# Fitting an antibody to the surface of lipoprotein Spr

On lipoprotein Spr from Vibrionaceae, a patch of aromatic and aliphatic side chains lies near a stretch rich in lysine and arginine. Our starting antibody Fv covers both, with VH over the hydrophobic patch and VL against the positive charges.

Target sequence: MYQFYNEWEGTPYRLGGTKKSGIDCSAFVQKAFVEAYKMSLPRTTRQQSKQGVEMSWSDAQQGDLVFFKTKRSTYHVGIYLGNKQFMHASTSKGVIISRIDNPYWASKFWQVRRVTM

Starting design: VH: QVQLVQSGGEVKKPGASVKVSCKASGYSFSDDTISWVRQAPGQGLEWMGWIIIPFGAINYEQKFQGRVTMTTDTSTGTAYMELRSLTSDDTAVYYCARSPFGRGGRRLGGAMDVWGQGTTVTVSS VL: DIQLTQSPDSLAVSLGERATINCKSSQSLAFYEDEGDPLAWYQQKPGQPPKLLIYWASTRASGVPDRFSGSGSGTDFTLTISSLQAEDVAVYYCQQYDGLPTTFGGGTKVDIK

Predicted structure:
């Protein structure tokens, strides 16, 4: 995961984007899972939010998907790295590592999904 | 049995502070969001803020920003709300309430399924 | 901030008749298509804390009688008591949790006619 993060760090956000010139949150997760787990995930955040098994926050571990409801009817996804950190394509900062206990992200937190076997 | 048990009522003078406790029993306190909601006599419900216990994240309603402090003691399963610089407008019943946080299922969002019995705070000169 | 306006402020309904309470939001509430709109309904009896009845606009909380139902979407929401019972005399509040701060309606007092 950190090798993949280092490659994509700072990539700007672009809705519908799938490239180094711009990428969205669900496309970033897609590429990470292909690279790290050879696993194909659905294209959209909404579809990804229904994958695997919903986990309690207390059981979250590295590689789990973390989901947020950031705006009215708008969903966001990242990959949990442990230690309350997650990597994602942020709309404001591009590809970055953020903290889930940051007041903004904590207030938007929705669920944890485990999609790995 | 899931319960939130609050501290007893208090009478305060203007300018004083009050600290209300809210003790959880019958479940794991560490997986909750605890909100504080007040109700002035004959009035509706007013949300004051919350603490998202698993994250330790706090949001205060702007009206109370700077006057309120919300804390928890996870060793005793107790949440606290302290309101400072009291005026007669702060006379109300103060409730704590929980929203379950991510317990292997869908959150209730910000809906509050368990409420404390309420703590009456009277501010009189 | 999202304001909620309840109507009516009070109503009197004969035992066994339908009670209808409205909640109007200042902004459209549309949070998640698989759950519903982020709106809850509470019942409060004198001297008691509020009790959760409905969440996600239409999902009945555990232990709540079937005569309570929630409906609506966007800006217009309704709590219906299909056959009013004596124990339903209370004040009812709506709550939105789409944005912070979470806010409540002003309440609707339901009495027996």
């Amino acid at each position: 995961m950190y090798q993949f993060y280092n490659e994509w760090e700072g990539t700007p956000y672009r809705l519908g984007g799938t490239k180094k010139s711009g990428i969205d949150c669900s496309a970033f997760v897609q590429k990470a899972f292909v690279e790290a787990y050879k696993m194909s995930l659905p294209r959209t955040t909404r579809q990804q939010s229904k994958q695997g098994v919903e986990m309690s926050w207390s059981d979250a571990q590295q590689g789990d998907l973390v989901f947020f409801k950031t705006k009215r009817s708008t969903y966001h996804v990242g990959i949990y790295l442990g230690n309350k950190q997650f990597m994602h394509a942020s709309t404001s900062k591009g590809v970055i590592i953020s903290r889930i206990d940051n007041p903004y992200w904590a207030s938007k937190f929705w669920q944890v999904r485990r999609v790995t076997m | 049995q899931v319960q939130l048990v609050q501290s007893g009522g208090e009478v305060k003078k203007p300018g004083a502070s009050v600290k209300v406790s809210c003790k959880a029993s019958g479940y794991s306190f560490s997986d909750d969001t605890i909100s504080w909601v007040r109700q002035a006599p004959g009035q509706g419900l007013e949300w004051m803020g919350w603490i998202i216990i698993p994250f330790g994240a706090i949001n205060y309603e702007q009206k109370f920003q700077g006057r309120v402090t919300m804390t928890t003691d996870t060793s005793t399963g107790t949440a606290y709300m302290e309101l400072r610089s009291l005026t007669s407008d702060d006379t109300a019943v103060y409730y704590c309430a929980r929203s379950p946080f991510g317990r292997g299922g869908r959150r209730l969002g910000g809906a509050m399924d368990v409420w404390g019995q309420g703590t009456t705070v009277t501010v009189s000169s | 901030d999202i304001q909620l306006t309840q109507s009516p402020d009070s109503l009197a309904v004969s035992l066994g008749e339908r009670a209808t309470i409205n909640c109007k939001s200042s902004q459209s509430l549309a949070f998640y298509e698989d759950e519903g709109d982020p709106l809850a309904w509470y019942q409060q009896k004198p001297g008691q804390p509020p009790k959760l009845l409905i969440y996600w606009a239409s999902t009945r909380a555990s232990g709540v009688p079937d005569r309570f139902s929630g409906s609506g979407s966007g800006t217009d929401f309704t709590l219906t008591i299909s056959s009013l019972q004596a124990e339903d005399v209370a004040v009812y509040y709506c709550q939105q949790y789409d944005g912070l701060p979470t806010t409540f309606g002003g309440g609707t007092k339901v009495d027996i006619k």

Every structure and effect described here comes from computational prediction, and none has been confirmed by experiment. Binder residues are marked VH or VL, and numbering runs sequentially along each chain.

## CDR-L1 and the basic stretch

VL Y32 rests against target K69 and Y75, while VL E33 forms a salt bridge with target R46. What happens when VL takes Y to F at position 32 and E to D at position 33?

Result: Predicted affinity increases, and this mutant becomes the working design. VL F32 keeps both partners and adds target S73 and T74, VL D33 preserves the salt bridge, and VL E35 now lies against target K69. The ring may settle better without its hydroxyl, but the shorter acid could also contribute.

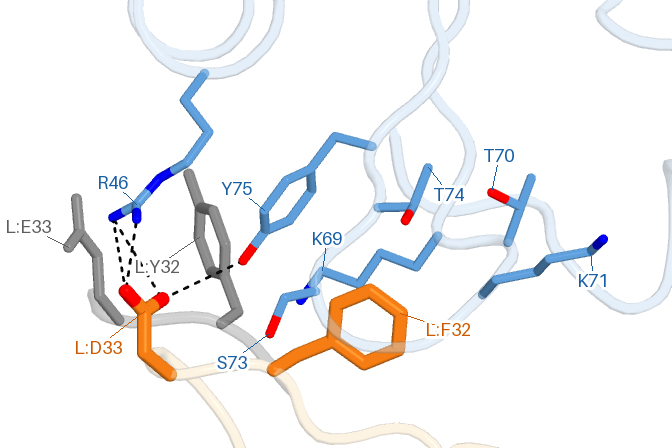
VL Y to F at position 32 and E to D at position 33, with old side chains gray, new ones orange, and target residues including R46, K69 and Y75 blue. In every panel, a dashed line is a polar contact in that particular model; a bond that most other predictions lack is treated as absent in the text.

## CDR-H2 at the edge of the hydrophobic patch

The backbone of VH P54 makes a hydrogen bond to target W57. How does P to D at position 54 fare?

Result: The mutation is predicted to diminish binding sharply, and the complex can no longer be modelled reliably. Proline restricts the backbone, so losing it may unsettle the loop.

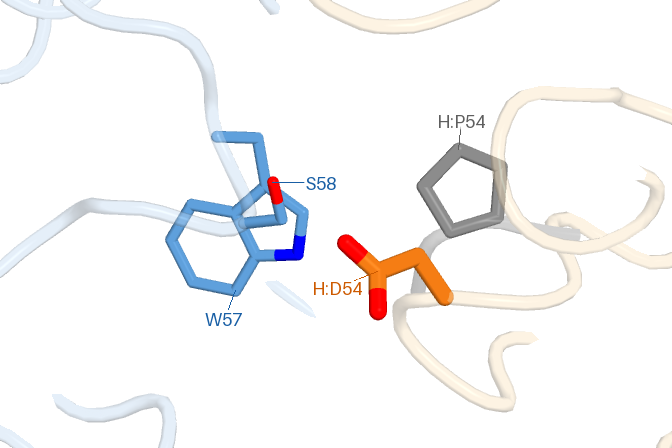
VH P to D at position 54, beside target W57 and S58.

What about P to F at position 54, which puts an aromatic ring at the same VH site next to target W57?

Result: Predicted affinity again decreases steeply, with no dependable structure to inspect. Since an acid and a hydrophobic ring both fare badly, the likely common cause is the missing proline.

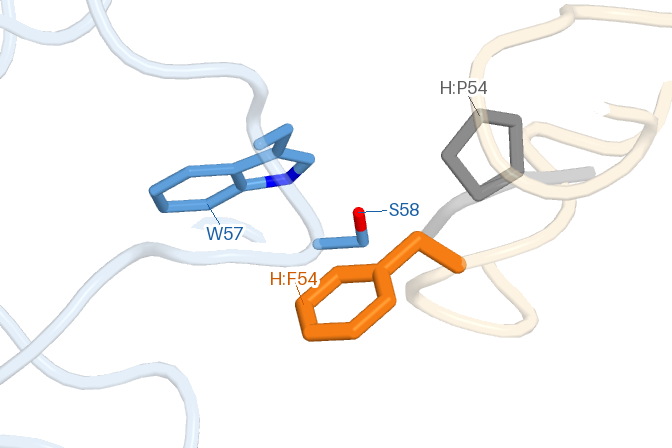
VH P to F at position 54, beside target W57 and S58.

VH A57 sits against target D101, an acidic loop residue. What does a positive charge do here, through A to K at position 57?

Result: A large decrease in predicted affinity follows, so alanine stays. The binder's placement becomes uncertain. Lysine could in principle pair with aspartate, but a space that suits a methyl group may be too tight for it.

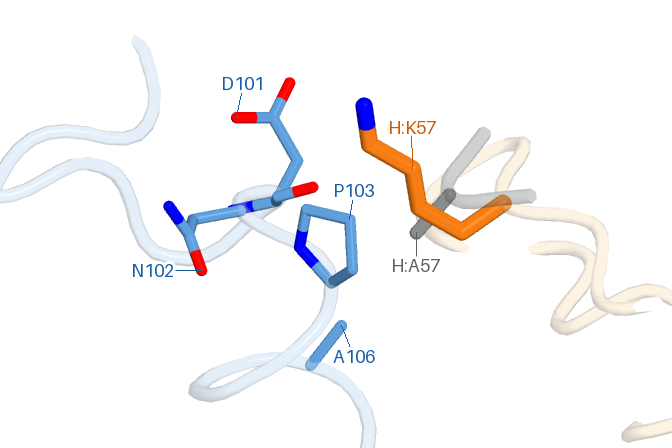
VH A to K at position 57, with target D101, N102, P103 and A106.

## The VL loops and their neighbours

VL D34 forms a salt bridge with target K69, and the backbone of VL D98 hydrogen-bonds to target K108. What comes of D to G at position 34 together with D to E at position 98?

Result: The pair is predicted to diminish binding and is dropped. The binder shifts, VL G34 has no lasting contact, and VL E98 only grazes target K71 and K108. VL F32 also loses its packing against target Y75, as does VL E35 against target K69. Removing an acid from this basic surface is a plausible cause, although the two mutations cannot be separated.

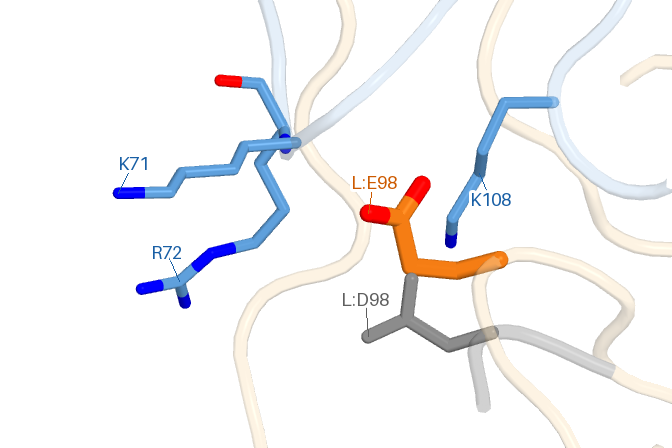
VL D to E at position 98, near target K71, R72 and K108.

VL D33 and D34 pair with target R46 and K69, respectively. What if both become neutral, through D to N at position 33 and D to T at position 34?

Result: Predicted affinity decreases, and the working design keeps its aspartates. VL N33 finds no stable partner, VL T34 just brushes target Y75, and VL F31 loses a hydrogen bond to target S73. A new salt bridge from VL D98 to target K71, plus packing of VL L100 against target P103, apparently cannot make up for the two lost charge pairs.

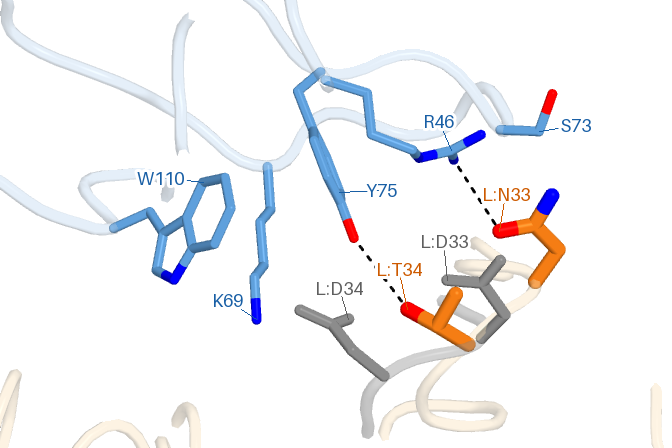
VL D to N at position 33 and D to T at position 34, with target R46, K69, S73 and Y75.

In CDR-L3, VL L100 makes only glancing contact with target S107, and VL P101 has no consistent partner. What follows from L to Y at position 100 and P to T at position 101?

Result: This mutant is predicted to boost binding greatly and becomes the working design. VL Y100 meets target Y104, while VL T101 still makes no lasting contact. VH gains too: VH W50 leans on target P103, VH G105 forms a backbone-to-backbone hydrogen bond with target W110, and VH R106 bonds to the backbone of target S107. The whole Fv may be seated better, though this mutant alone cannot show which mutation is responsible.

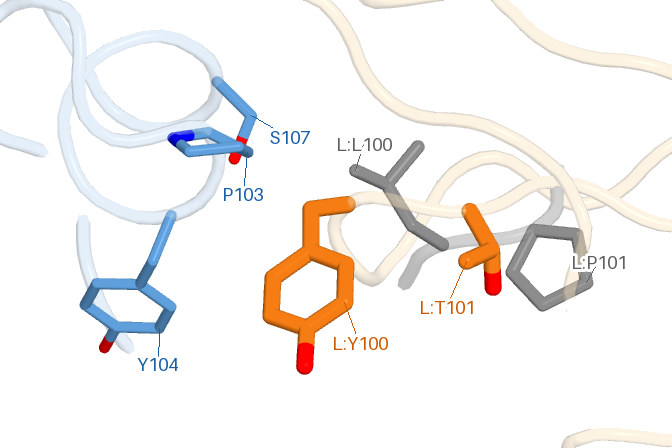
VL L to Y at position 100 and P to T at position 101, with target P103, Y104 and S107.

## Across the VH and VL contact surfaces

VH I52 nestles against target A106, and VL D33 pairs with target R46. How does the design respond to I to H at position 52 in VH and D to Q at position 33 in VL?

Result: Predicted affinity decreases, so neither is kept. VH H52 loses hold of the target, and VL Q33 offers target R46 a hydrogen bond in place of the salt bridge. VH W50 leaves target S107, although VH R106 reaches target K69 and VL Y100 reaches target P103. The cost could come from lost hydrophobic packing, lost charge or both.

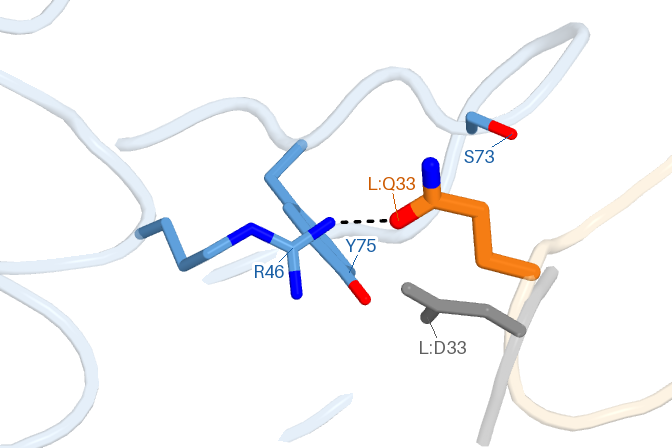
VL D to Q at position 33, with target R46, S73 and Y75.

VH F55 sits among target W57, I100, D101, A106 and F109, with its backbone hydrogen-bonded to target K84. What does F to W at position 55 do in this pocket?

Result: The larger ring is predicted to diminish binding substantially and is not retained. VH W55 gains target Y80 but gives up target A106. VH P54 now presses against target W57 without its hydrogen bond, and the bonds from VH G105 and R106 to target W110 and S107 disappear. The indole seems to fit only by displacing other parts of the interface.

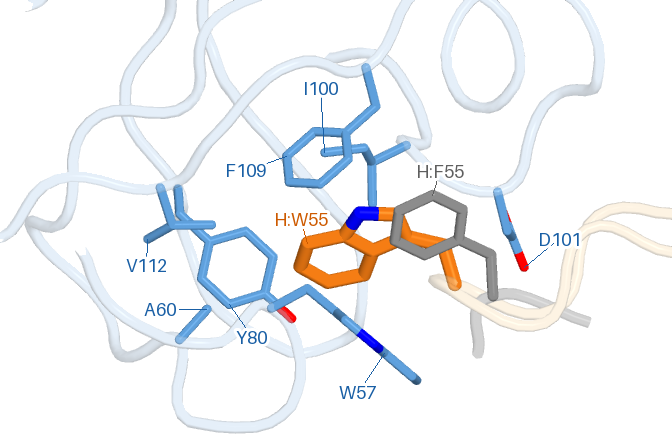
VH F to W at position 55, among target W57, Y80, I100 and F109.

While VH F55 fills that pocket, the backbone of VH G104 in CDR-H3 hydrogen-bonds to target E54. What about F to Y at position 55 with G to W at position 104?

Result: Predicted affinity decreases drastically, and both mutations are discarded. No reliable arrangement emerges, so contacts cannot explain the loss. A hydroxyl may be unwelcome in the pocket, or CDR-H3 may need glycine's small size and flexibility.

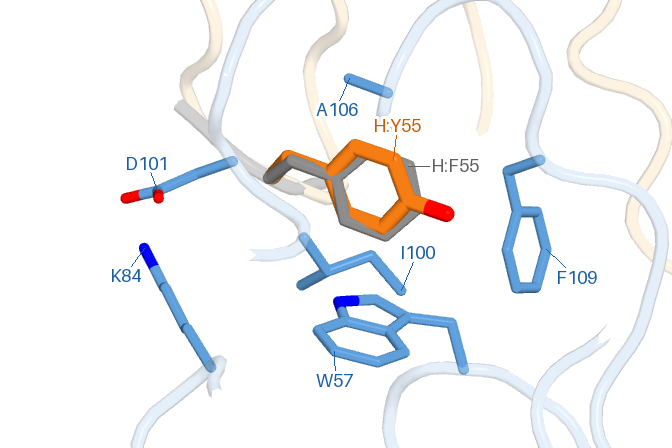
VH F to Y at position 55, among target W57, I100, D101, A106 and F109.

VL Y100 lies against target Y104. What happens with Y to L at position 100, which restores the original residue while keeping VL T101?

Result: The reversal is predicted to boost binding, giving a new working design. VL L100 touches both target P103 and Y104, which may offset the loss of backbone hydrogen bonds from VH G105 to target W110 and VL D98 to target K108. The earlier large gain therefore does not need tyrosine and traces to P to T at position 101. Direct contacts do not explain this; perhaps replacing proline lets CDR-L3 take a more suitable shape.

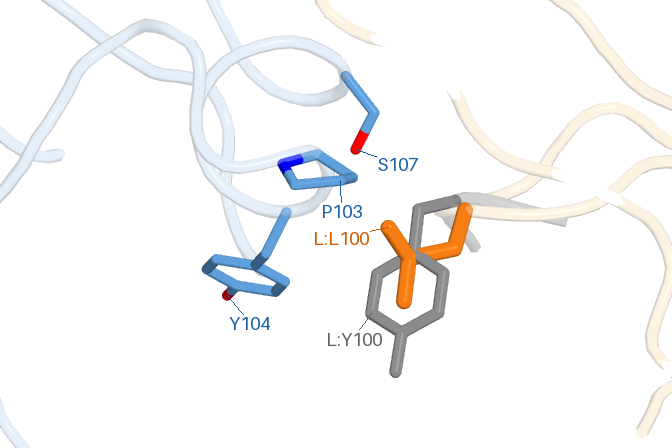
VL Y to L at position 100, with target P103, Y104 and S107.

## The CDR1 loops and the hydrophobic pocket

VH S30 in CDR-H1 has no regular contact with the target, whereas VH F55 occupies the pocket. What does S to E at position 30 do alongside F to W at position 55?

Result: Predicted affinity decreases markedly, leaving the working design unchanged. VH E30 only skims target W57, and VH W55 again trades target A106 for Y80. VH I52 picks up target S107, but hydrogen bonds from VH P54 to target W57 and VL F31 to target S73 are lost. The resemblance to the single tryptophan mutant suggests the same crowding.

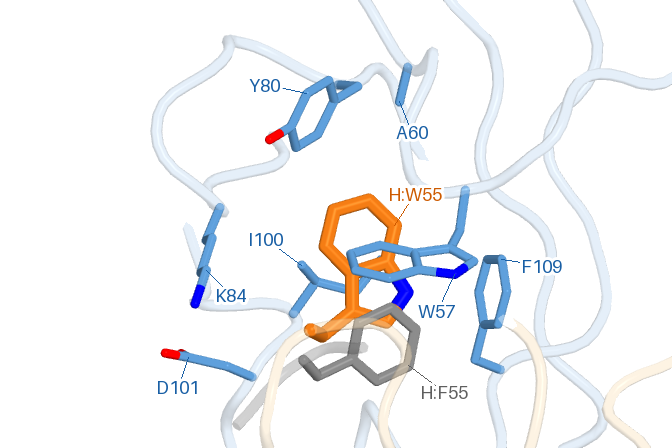
VH F to W at position 55, with target W57, Y80, K84 and F109.

The backbone of VL F31 hydrogen-bonds to target S73. How does F to W at position 31 in VL combine with F to W at position 55, the VH pocket residue?

Result: The combination is predicted to diminish binding severely and is set aside. The binder moves, and VL W31 leaves target S73 for a faint contact with target R72. VH W55 and P54 rearrange as before, VL D34 loses its salt bridge to target K69, and VL F32 parts from target K71. New contacts from VH I52 to target S107 and VH R107 to the target F109 backbone seem insufficient. The VL mutation's share is unclear, since VH W55 is costly alone.

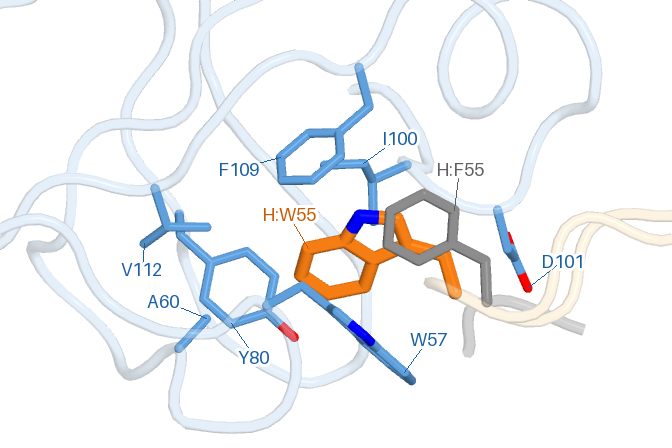
VH F to W at position 55, surrounded by target W57, Y80, I100, D101 and F109.

And what does S to E at position 30 do alone, at a VH site with no settled target partner?

Result: Predicted affinity is essentially unchanged, and serine stays. VH E30 makes no lasting contact either, which supports tryptophan as the cause of the loss when the two are combined.

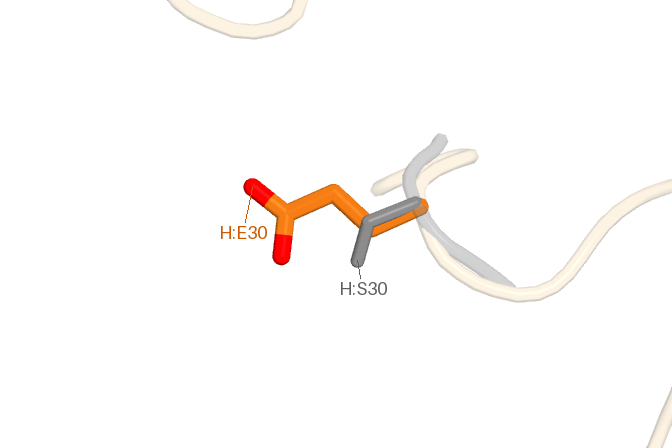
VH S to E at position 30, with no target residue close enough to draw.

## What this surface asks of a binder

The best design keeps the original VH and carries three VL mutations: Y to F at position 32, E to D at position 33 and P to T at position 101. Its predicted affinity is far higher than the starting design's, and its interface is modelled with confidence.

Final design: VH: QVQLVQSGGEVKKPGASVKVSCKASGYSFSDDTISWVRQAPGQGLEWMGWIIIPFGAINYEQKFQGRVTMTTDTSTGTAYMELRSLTSDDTAVYYCARSPFGRGGRRLGGAMDVWGQGTTVTVSS VL: DIQLTQSPDSLAVSLGERATINCKSSQSLAFFDDEGDPLAWYQQKPGQPPKLLIYWASTRASGVPDRFSGSGSGTDFTLTISSLQAEDVAVYYCQQYDGLTTTFGGGTKVDIK

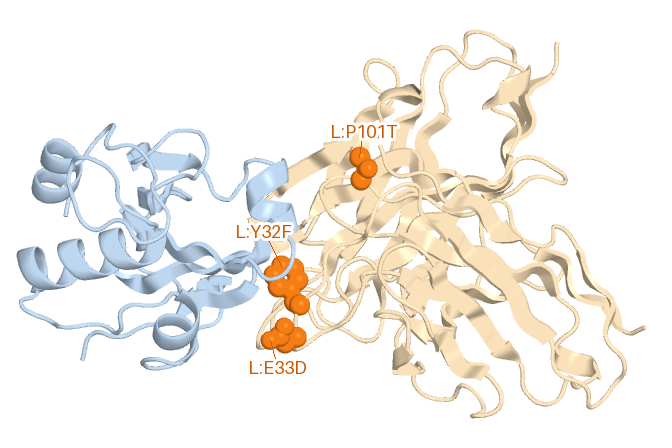
The final complex, with the target pale blue, the binder pale orange, and side chains that differ from the start as orange spheres.

In VH, the predictions favor phenylalanine at position 55, in the pocket lined by target W57, I100, A106 and F109. Around it they favor proline at 54 and a small residue at 57. Paired mutations suggest, less firmly, keeping hydrophobic VH I52 and flexible VH G104.

In VL, they favor phenylalanine at 32 against target K69 and Y75, intact backbone bonds from position 31 to target S73, and an acidic run at 33 to 35. VL D34 and E35 both pair with target K69, though the bridge from VL D33 to target R46 is not evident in the final model. Leucine at VL 100 suits target P103 and Y104, with threonine at VL 101 apparently helping indirectly.

The predictions argue against enlarging VH F55 or A57, replacing VH P54, and stripping negative charge from CDR-L1.